Mutating a nanobody against a Tessaracoccus MmcQ/YjbR family protein

The starting design is a 122-residue nanobody that cannot be placed reliably on its target, an MmcQ/YjbR family DNA-binding protein from Tessaracoccus. All structures and outcomes here are predictions from a structural model, plausible but untested by experiment.

Target sequence: MPHAFDPHHPTLVRVRQLALALPGAAEKLVVGHPAFYTRKVFAYFGMSYKTGDTWTHNPVSVSVLLPDDERLALLEEARCFVPGYIGPAGFVGVLLDDATDWEEIGELLEESFRLTAGARLVAALDGRHRSS

Starting design: QVQLQESGGGLVQPGGSLTLSCAASGYTRSIITMGWFRQAPGKENEGVAAIYIFDGAATYADSVKGRFTISRDNAKDTVYLRMNSLKPEDTAIYYCASLSALSGPNDEYDYWGQGTQVTVSS

Predicted starting complex, target first:
């Protein structure tokens, strides 16, 4: 599949900056979409989703892995969705627009990182927080 | 942590049919794609067929299109490869593999089965 998004899309660039600031984070394409990973993927950009029989393709969005209770709570919000392909794994998608709270997005990315990166990288992040 | 178990390999005559099964266990809800690969003696590992677990969309290598069919039974976490019109060139060890939504550093399938031998000869 060709790229789902312009690699220079302003919102993707901003998500990338936040994701790649986390210790050991890198970027790849999975199912044609940008994915951010360490030991495991902790975020996807632009995943499509289905409402009833209608697909919304490649929305400007970020998807993160969260504990089930937090994911279900977020899914009560209109901006949140169950992304296609990765939803069953525990990812929740968040639509991004001019009203986006980017501090919240950074916190969601960090939480997903903490669930996926393993103790060594989490300790590296905690060391940064203590020194800042 | 996903474990994959293949079964259904064996000896078959040219023109014959065989169905391979791959049962997944462990944290199977993370799987986004399952596929079949094969390796003949002295050759590179070759992708044969893959299926997206979410919607059942399938892809095939050109060499097997029209002869092989991949399908899934999500209730059993099992994927099948039905192989018809088998040729001696299909002789190989067939491996089941899965790609997780959580797969890390590379784009390759992250869990692999042990393989099952398929031999097509008269």
């Amino acid at each position: 599949m060709p790229h789902a998004f312009d690699p220079h899309h302003p919102t993707l660039v901003r998500v990338r900056q936040l994701a790649l600031a986390l210790p050991g984070a890198a970027e790849k394409l999975v199912v044609g979409h940008p994915a951010f990973y360490t030991r495991k993927v902790f975020a996807y950009f632009g995943m499509s989703y289905k409402t009833g029989d209608t697909w919304t393709h490649n929305p400007v969005s970020v998807s993160v892995l969260l504990p089930d209770d937090e994911r279900l709570a977020l899914l009560e919000e209109a901006r949140c969705f169950v992304p296609g392909y990765i939803g069953p794994a525990g990812f929740v998608g968040v639509l991004l627009d001019d009203a986006t709270d980017w501090e919240e997005i950074g916190e969601l990315l960090e939480e997903s990182f903490r669930l996926t990166a393993g103790a060594r990288l989490v300790a590296a992040l905690d060391g940064r927080h203590r020194s800042s | 942590q996903v474990q994959l178990q293949e079964s259904g390999g064996g000896l078959v005559q040219p023109g014959g049919s065989l169905t391979l099964s791959c049962a997944a266990s462990g944290y199977t809800r993370s799987i986004i794609t399952m596929g079949w690969f094969r390796q003949a003696p002295g050759k590179e590992n070759e992708g044969v067929a893959a299926i997206y677990i979410f919607d059942g969309a399938a892809t095939y290598a050109d060499s097997v299109k029209g002869r092989f069919t991949i399908s899934r039974d999500n209730a059993k976490d099992t994927v099948y490869l039905r192989m018809n019109s088998l040729k001696p060139e299909d002789t190989a060890i067939y491996y089941c593999a899965s790609l997780s939504a959580l797969s890390g550093p590379n784009d390759e399938y992250d869990y692999w089965g042990q393989g099952t031998q398929v031999t097509v000869s008269s």

Residues are numbered sequentially along each chain, not by an antibody scheme. Each mutant is made from, and compared with, the baseline, meaning the best binder design so far.

1. Q: What does p.Ile32Trp do in the binder's CDR1 loop, where Ile32 has no assignable contacts? A: Predicted affinity falls, and the baseline stays. The mutant has no reliable placement either, so contacts cannot explain the result.

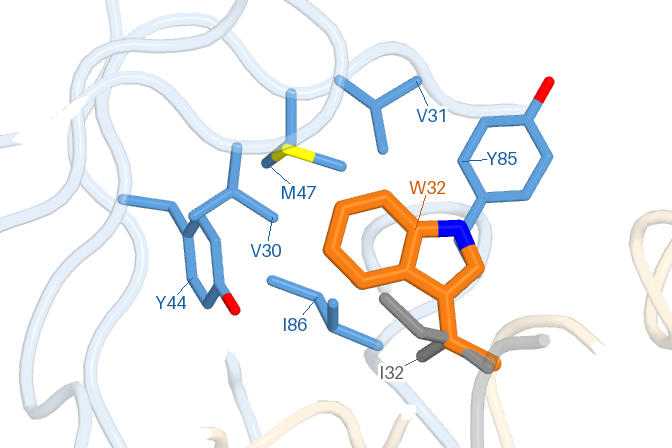
The p.Ile32Trp site, with the old side chain gray, the new one orange, and target Val30, Val31, Tyr44, Met47, Tyr85 and Ile86 blue. Each close-up shows one of several predicted models, with close polar atoms joined by dashes; the text follows the consensus of the predictions, so the two can differ.

2. Q: What if p.Arg29Leu accompanies p.Ile32Trp, at CDR1 positions with no defined partners? A: The pair is disfavored by the calculation and dropped. How the binder sits remains uncertain, leaving no structural explanation.

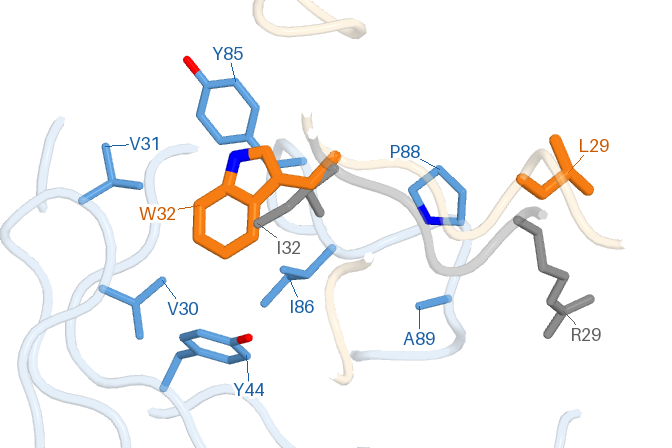
The p.Arg29Leu and p.Ile32Trp sites, with target residues including Val31, Tyr85, Pro88 and Ala89.

3. Q: How do p.Ser30Asp in CDR1 and p.Phe54Gln in CDR2 fare, again with no contacts known beforehand? A: They are predicted to improve binding and give the new baseline. The binder now has a defined position, with its Asp30 against target Ala89. Its Gln54 lies against target Gly84 and Tyr85 and hydrogen-bonds to the Tyr85 backbone. A polar side chain may suit this loop's available backbone groups, but neither mutation can be credited alone.

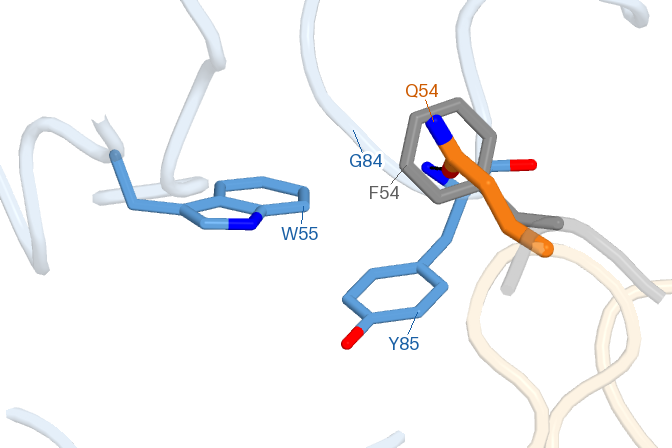
The p.Phe54Gln site, with target Trp55, Gly84 and Tyr85.

4. Q: Binder Ile32 touches target Tyr85 and Ile86. In CDR3, Leu102 meets target Lys40, Leu65 and Phe91, while Ser103 hydrogen-bonds to target Lys28 and, backbone to backbone, Val41. What follows from p.Ile32Met, p.Leu102Arg and p.Ser103Met? A: Predicted affinity is far lower, and the set is discarded. The binder loses its defined position. Putting charged arginine between hydrophobic residues and a lysine may contribute, though the effects are not separated.

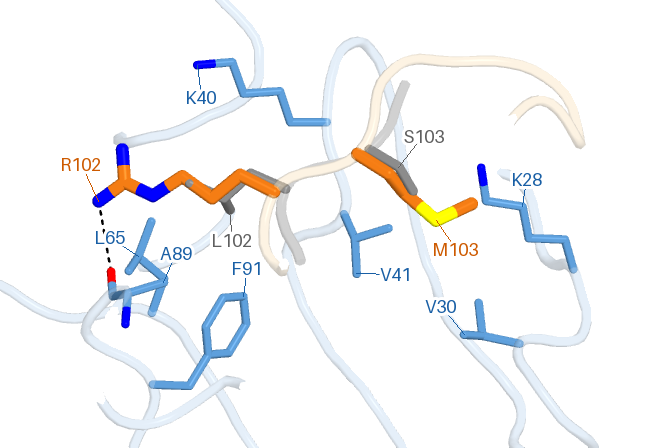
The p.Leu102Arg and p.Ser103Met sites, with target residues including Lys28, Lys40, Val41, Leu65 and Phe91.

5. Q: What does p.Ser103Thr do alone, replacing the CDR3 serine bonded to target Lys28 and Val41? A: It is expected to enhance affinity and is kept. Thr103 retains the backbone bond to Val41 and touches Val30 on a target strand. Its added methyl group probably suits that valine, outweighing the lost Lys28 bond and binder Leu102's lost contact with target Leu65.

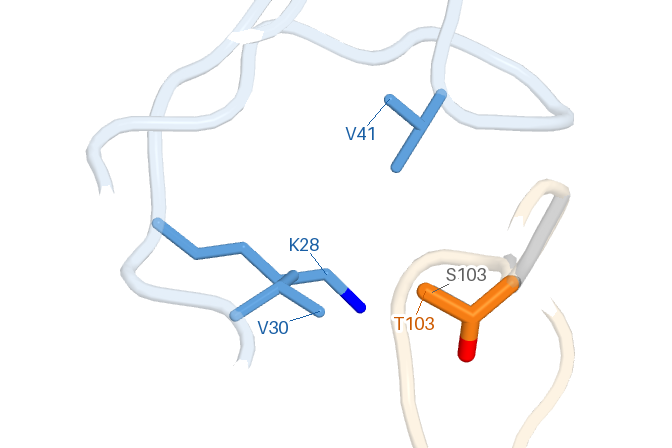
The p.Ser103Thr site, with target Lys28, Val30 and Val41.

6. Q: With CDR1 Ile32 now against target Val31, Tyr85 and Ile86, what does p.Ile32Trp do? A: Predicted affinity rises, and this mutant becomes the baseline. Trp32 keeps those partners and also reaches target Val30, His33, Tyr44 and Met47. Its broad ring appears to fill a largely hydrophobic, aromatic patch. The same mutation is disfavored in the starting design, so its benefit probably depends on the intervening mutations positioning the binder.

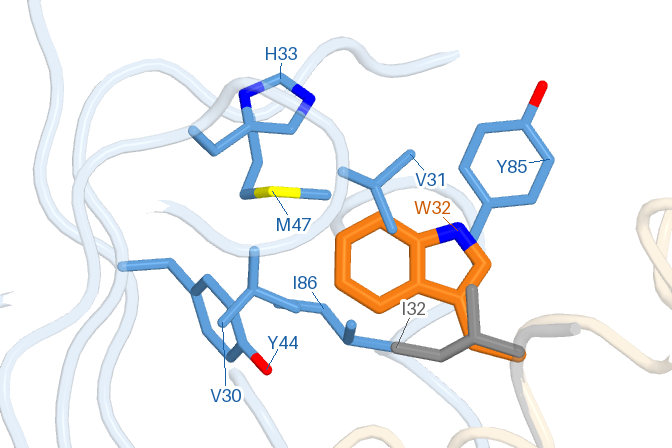
The p.Ile32Trp site, with target Val30, Val31, His33, Tyr44, Met47, Tyr85 and Ile86.

7. Q: What comes of p.Ala57Lys in CDR2, where alanine has no lasting target contact? A: Predicted affinity is about the same, and the baseline stands. Lysine finds no consistent partner either, which likely explains the indifference.

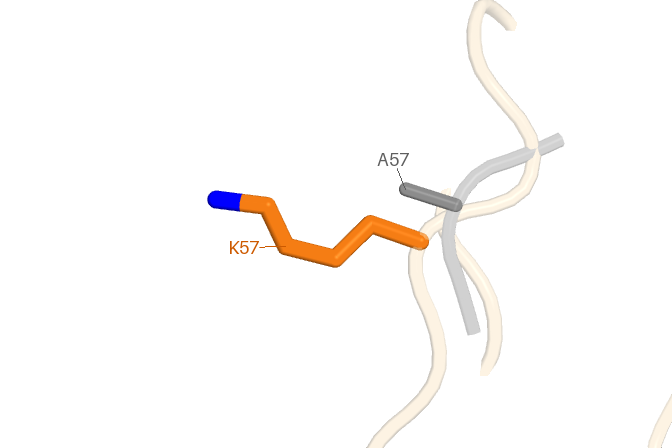
The p.Ala57Lys site, with no target residue close enough to draw.

8. Q: The backbone of CDR3 Asn106 hydrogen-bonds to target Lys28. How does p.Asn106Asp fare? A: It is predicted to impair binding and is left out. Asp106 makes the same bond, so the contacts do not explain the loss. Its negative charge yields no salt bridge with the lysine.

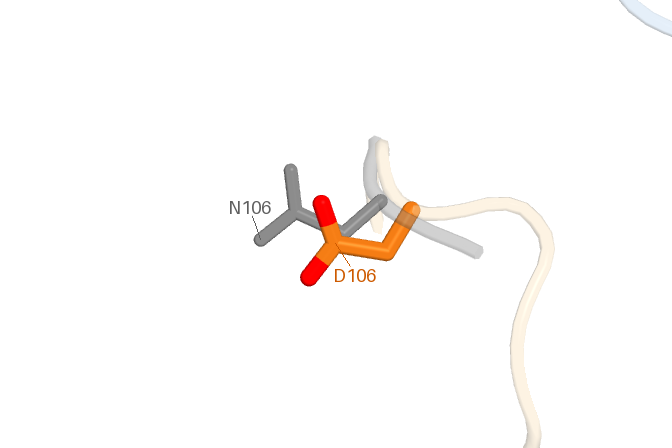
The p.Asn106Asp site, with no target residue near enough to be shown.

9. Q: What about p.Thr33Ile in CDR1, where threonine has no lasting target contact? A: The calculation favors it, and it joins the baseline. Ile33 reaches target Val31, probably extending the hydrophobic contact made by neighboring binder Trp32.

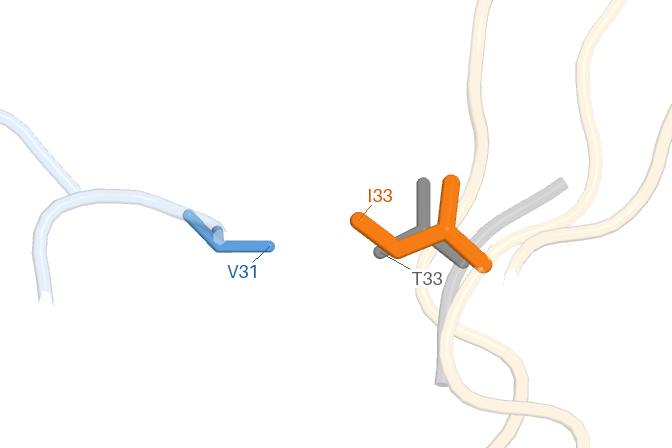
The p.Thr33Ile site, with target Val31.

10. Q: CDR1 Trp32 spans the target patch that includes Val30, Tyr44, Met47 and Tyr85. What is the effect of p.Trp32Leu? A: Predicted affinity falls sharply, so tryptophan stays. Leu32 touches only Tyr85, and binder Thr103 loses target Val30. Hydrophobicity alone seems insufficient, since leucine, like isoleucine, covers much less of the patch.

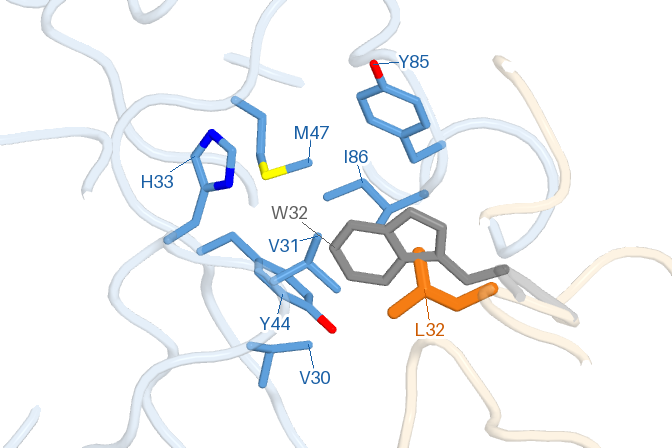
The p.Trp32Leu site, with target Val30, Val31, His33, Tyr44, Met47, Tyr85 and Ile86.

11. Q: In the current baseline, CDR3 Leu102 rests against target strand residues Leu65 and Phe91. What does p.Leu102Phe do? A: It is expected to reduce affinity and is not kept. Phe102 retains both partners and adds target Lys40 and Ala89, while binder Asp30 loses Ala89. The larger ring may crowd this area despite touching more of it.

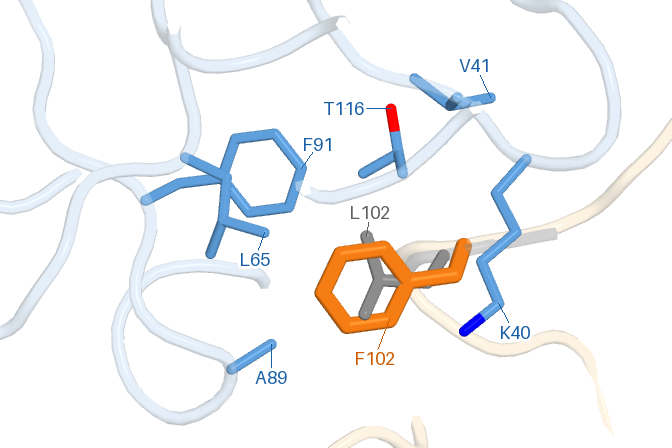
The p.Leu102Phe site, with target Lys40, Val41, Leu65, Ala89, Phe91 and Thr116.

12. Q: CDR1 Ile33 touches target Val31, CDR3 Pro105 touches target Tyr37, and binder Asn106 bonds through its backbone to target Lys28. How do p.Ile33Val, p.Pro105Asp and p.Asn106Asp fare together? A: Predicted affinity is lower, and the baseline holds. Val33 has no lasting contact, and Asp105 only grazes target Lys28 to Val30. Asp106 lies along target Leu29 to Val31, hydrogen-bonding to the target backbone at Leu29, Val31 and Gly32. Binder Leu99 gains target Val31, and binder Leu102 takes over the bond to target Val41 from Thr103, which also loses target Val30. The rearranged CDR3 apparently does not repay the lost contacts, though no single mutation can be blamed.

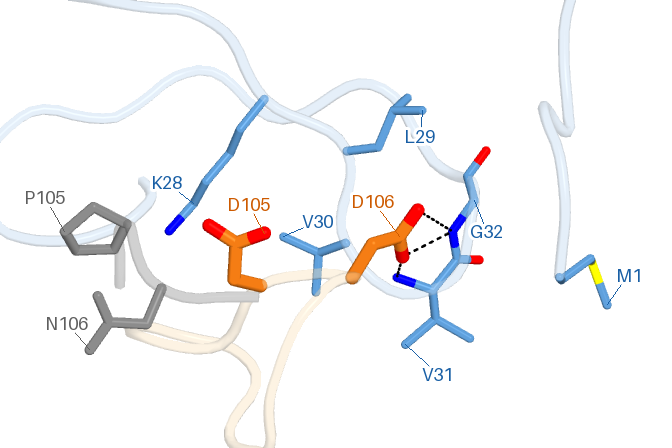
The p.Pro105Asp and p.Asn106Asp sites, with the old binder laid onto the new pose and target Met1 and Lys28 to Gly32 drawn.

13. Q: CDR1 Arg29 only brushes target Pro88 and Ala89, CDR3 Ser100 grazes target Tyr44, and binder Asn106 has its backbone bond to target Lys28. What follows from p.Arg29Leu, p.Ser100Gly and p.Asn106Arg? A: Predicted affinity is higher, and all three are carried forward. Leu29 sits against Pro88 and forms a backbone-to-backbone hydrogen bond with Ala89, while Gly100 and Arg106 keep their predecessors' contacts. Binder Tyr27 gains a bond to the Ala89 backbone, binder Ala101 gains target Phe91, and binder Asp30 loses Ala89. Leucine may suit this nonpolar helical spot once the binder is positioned, as it is not in mutant 2, but its contribution is not isolated.

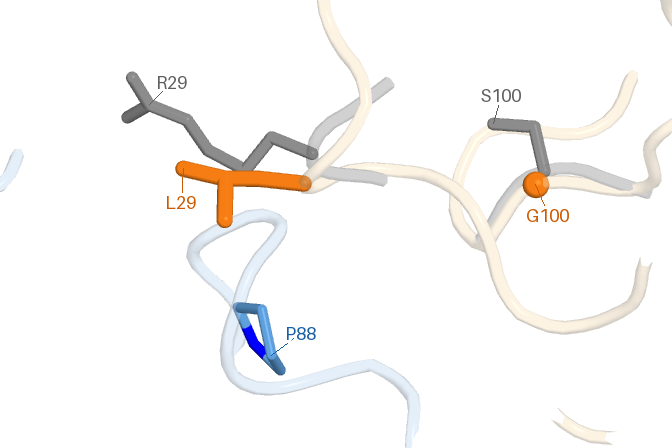
The p.Arg29Leu and p.Ser100Gly sites, with target Pro88.

14. Q: In CDR3, Ala101 touches target Ile86 and Phe91, and the backbones of Ala101 and Gly104 hydrogen-bond to target Tyr44 and Lys28, respectively. What do p.Ala101Val and p.Gly104Tyr do? A: The pair is strongly disfavored by the calculation and dropped. The binder can no longer be placed reliably, perhaps because one or both positions must stay small to bring the backbone close.

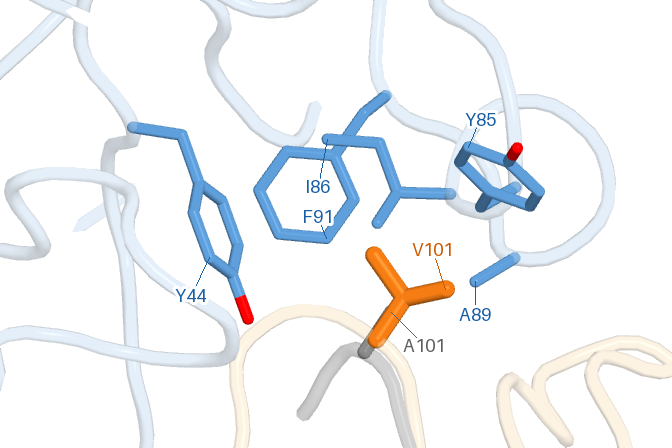
The p.Ala101Val site, with the mutant laid onto the earlier design's pose and target Tyr44, Tyr85, Ile86, Ala89 and Phe91 drawn.

15. Q: What does p.Ile33Pro do to the CDR1 position touching target Val31? A: It is predicted to impair binding greatly, so isoleucine stays. No dependable placement remains. Proline restricts the backbone and lacks an amide hydrogen, which may distort the segment carrying binder Trp32.

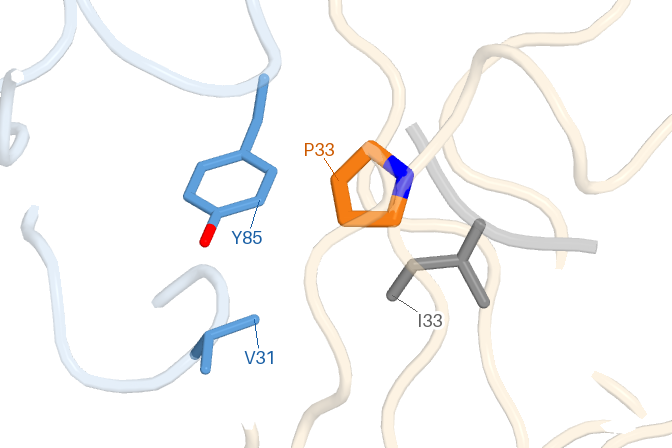
The p.Ile33Pro site, with target Val31 and Tyr85.

The best design overall is mutant 13, with a confidently modelled interface and far higher predicted affinity than the start. It carries p.Arg29Leu, p.Ser30Asp, p.Ile32Trp, p.Thr33Ile, p.Phe54Gln, p.Ser100Gly, p.Ser103Thr and p.Asn106Arg.

Final design: QVQLQESGGGLVQPGGSLTLSCAASGYTLDIWIMGWFRQAPGKENEGVAAIYIQDGAATYADSVKGRFTISRDNAKDTVYLRMNSLKPEDTAIYYCASLGALTGPRDEYDYWGQGTQVTVSS

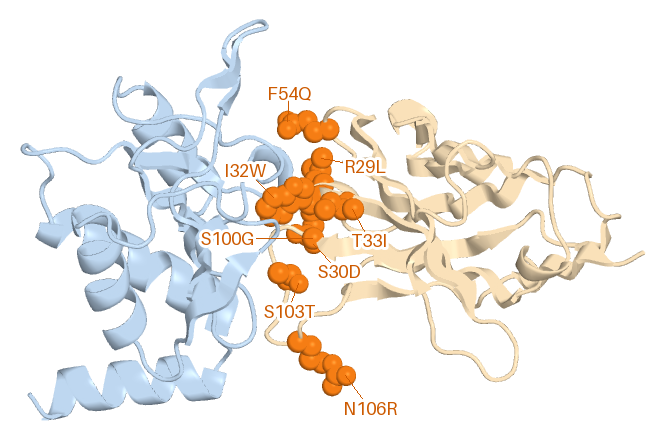
The whole final complex, with the target pale blue, the binder pale orange and the side chains that differ from the start as orange spheres.

Against this target, the predictions favor hydrophobic contacts framed by backbone hydrogen bonds. In a well-positioned CDR1, that means a large aromatic Trp32 across the target patch around Val31, Tyr44 and Tyr85, with aliphatic Ile33 beside it. Binder Tyr27 and Leu29 engage the target at Pro88 and Ala89. In CDR2, Tyr52 and polar Gln54 and Asp55 gather around target Tyr85, although Gln54, like Leu29, is favored only as part of a combination.

In CDR3, the predictions favor small Ala101 and Gly104, medium-sized hydrophobic Leu102, Thr103 against target Val30 and Pro105 against target Tyr37, with the loop's backbone bonded to target Lys28, Val41 and Tyr44. They disfavor shrinking binder position 32, proline at 33, phenylalanine at 102 and aspartate at 106. Combined mutations also caution against charge at 102 or 105 and added bulk at 101 and 104.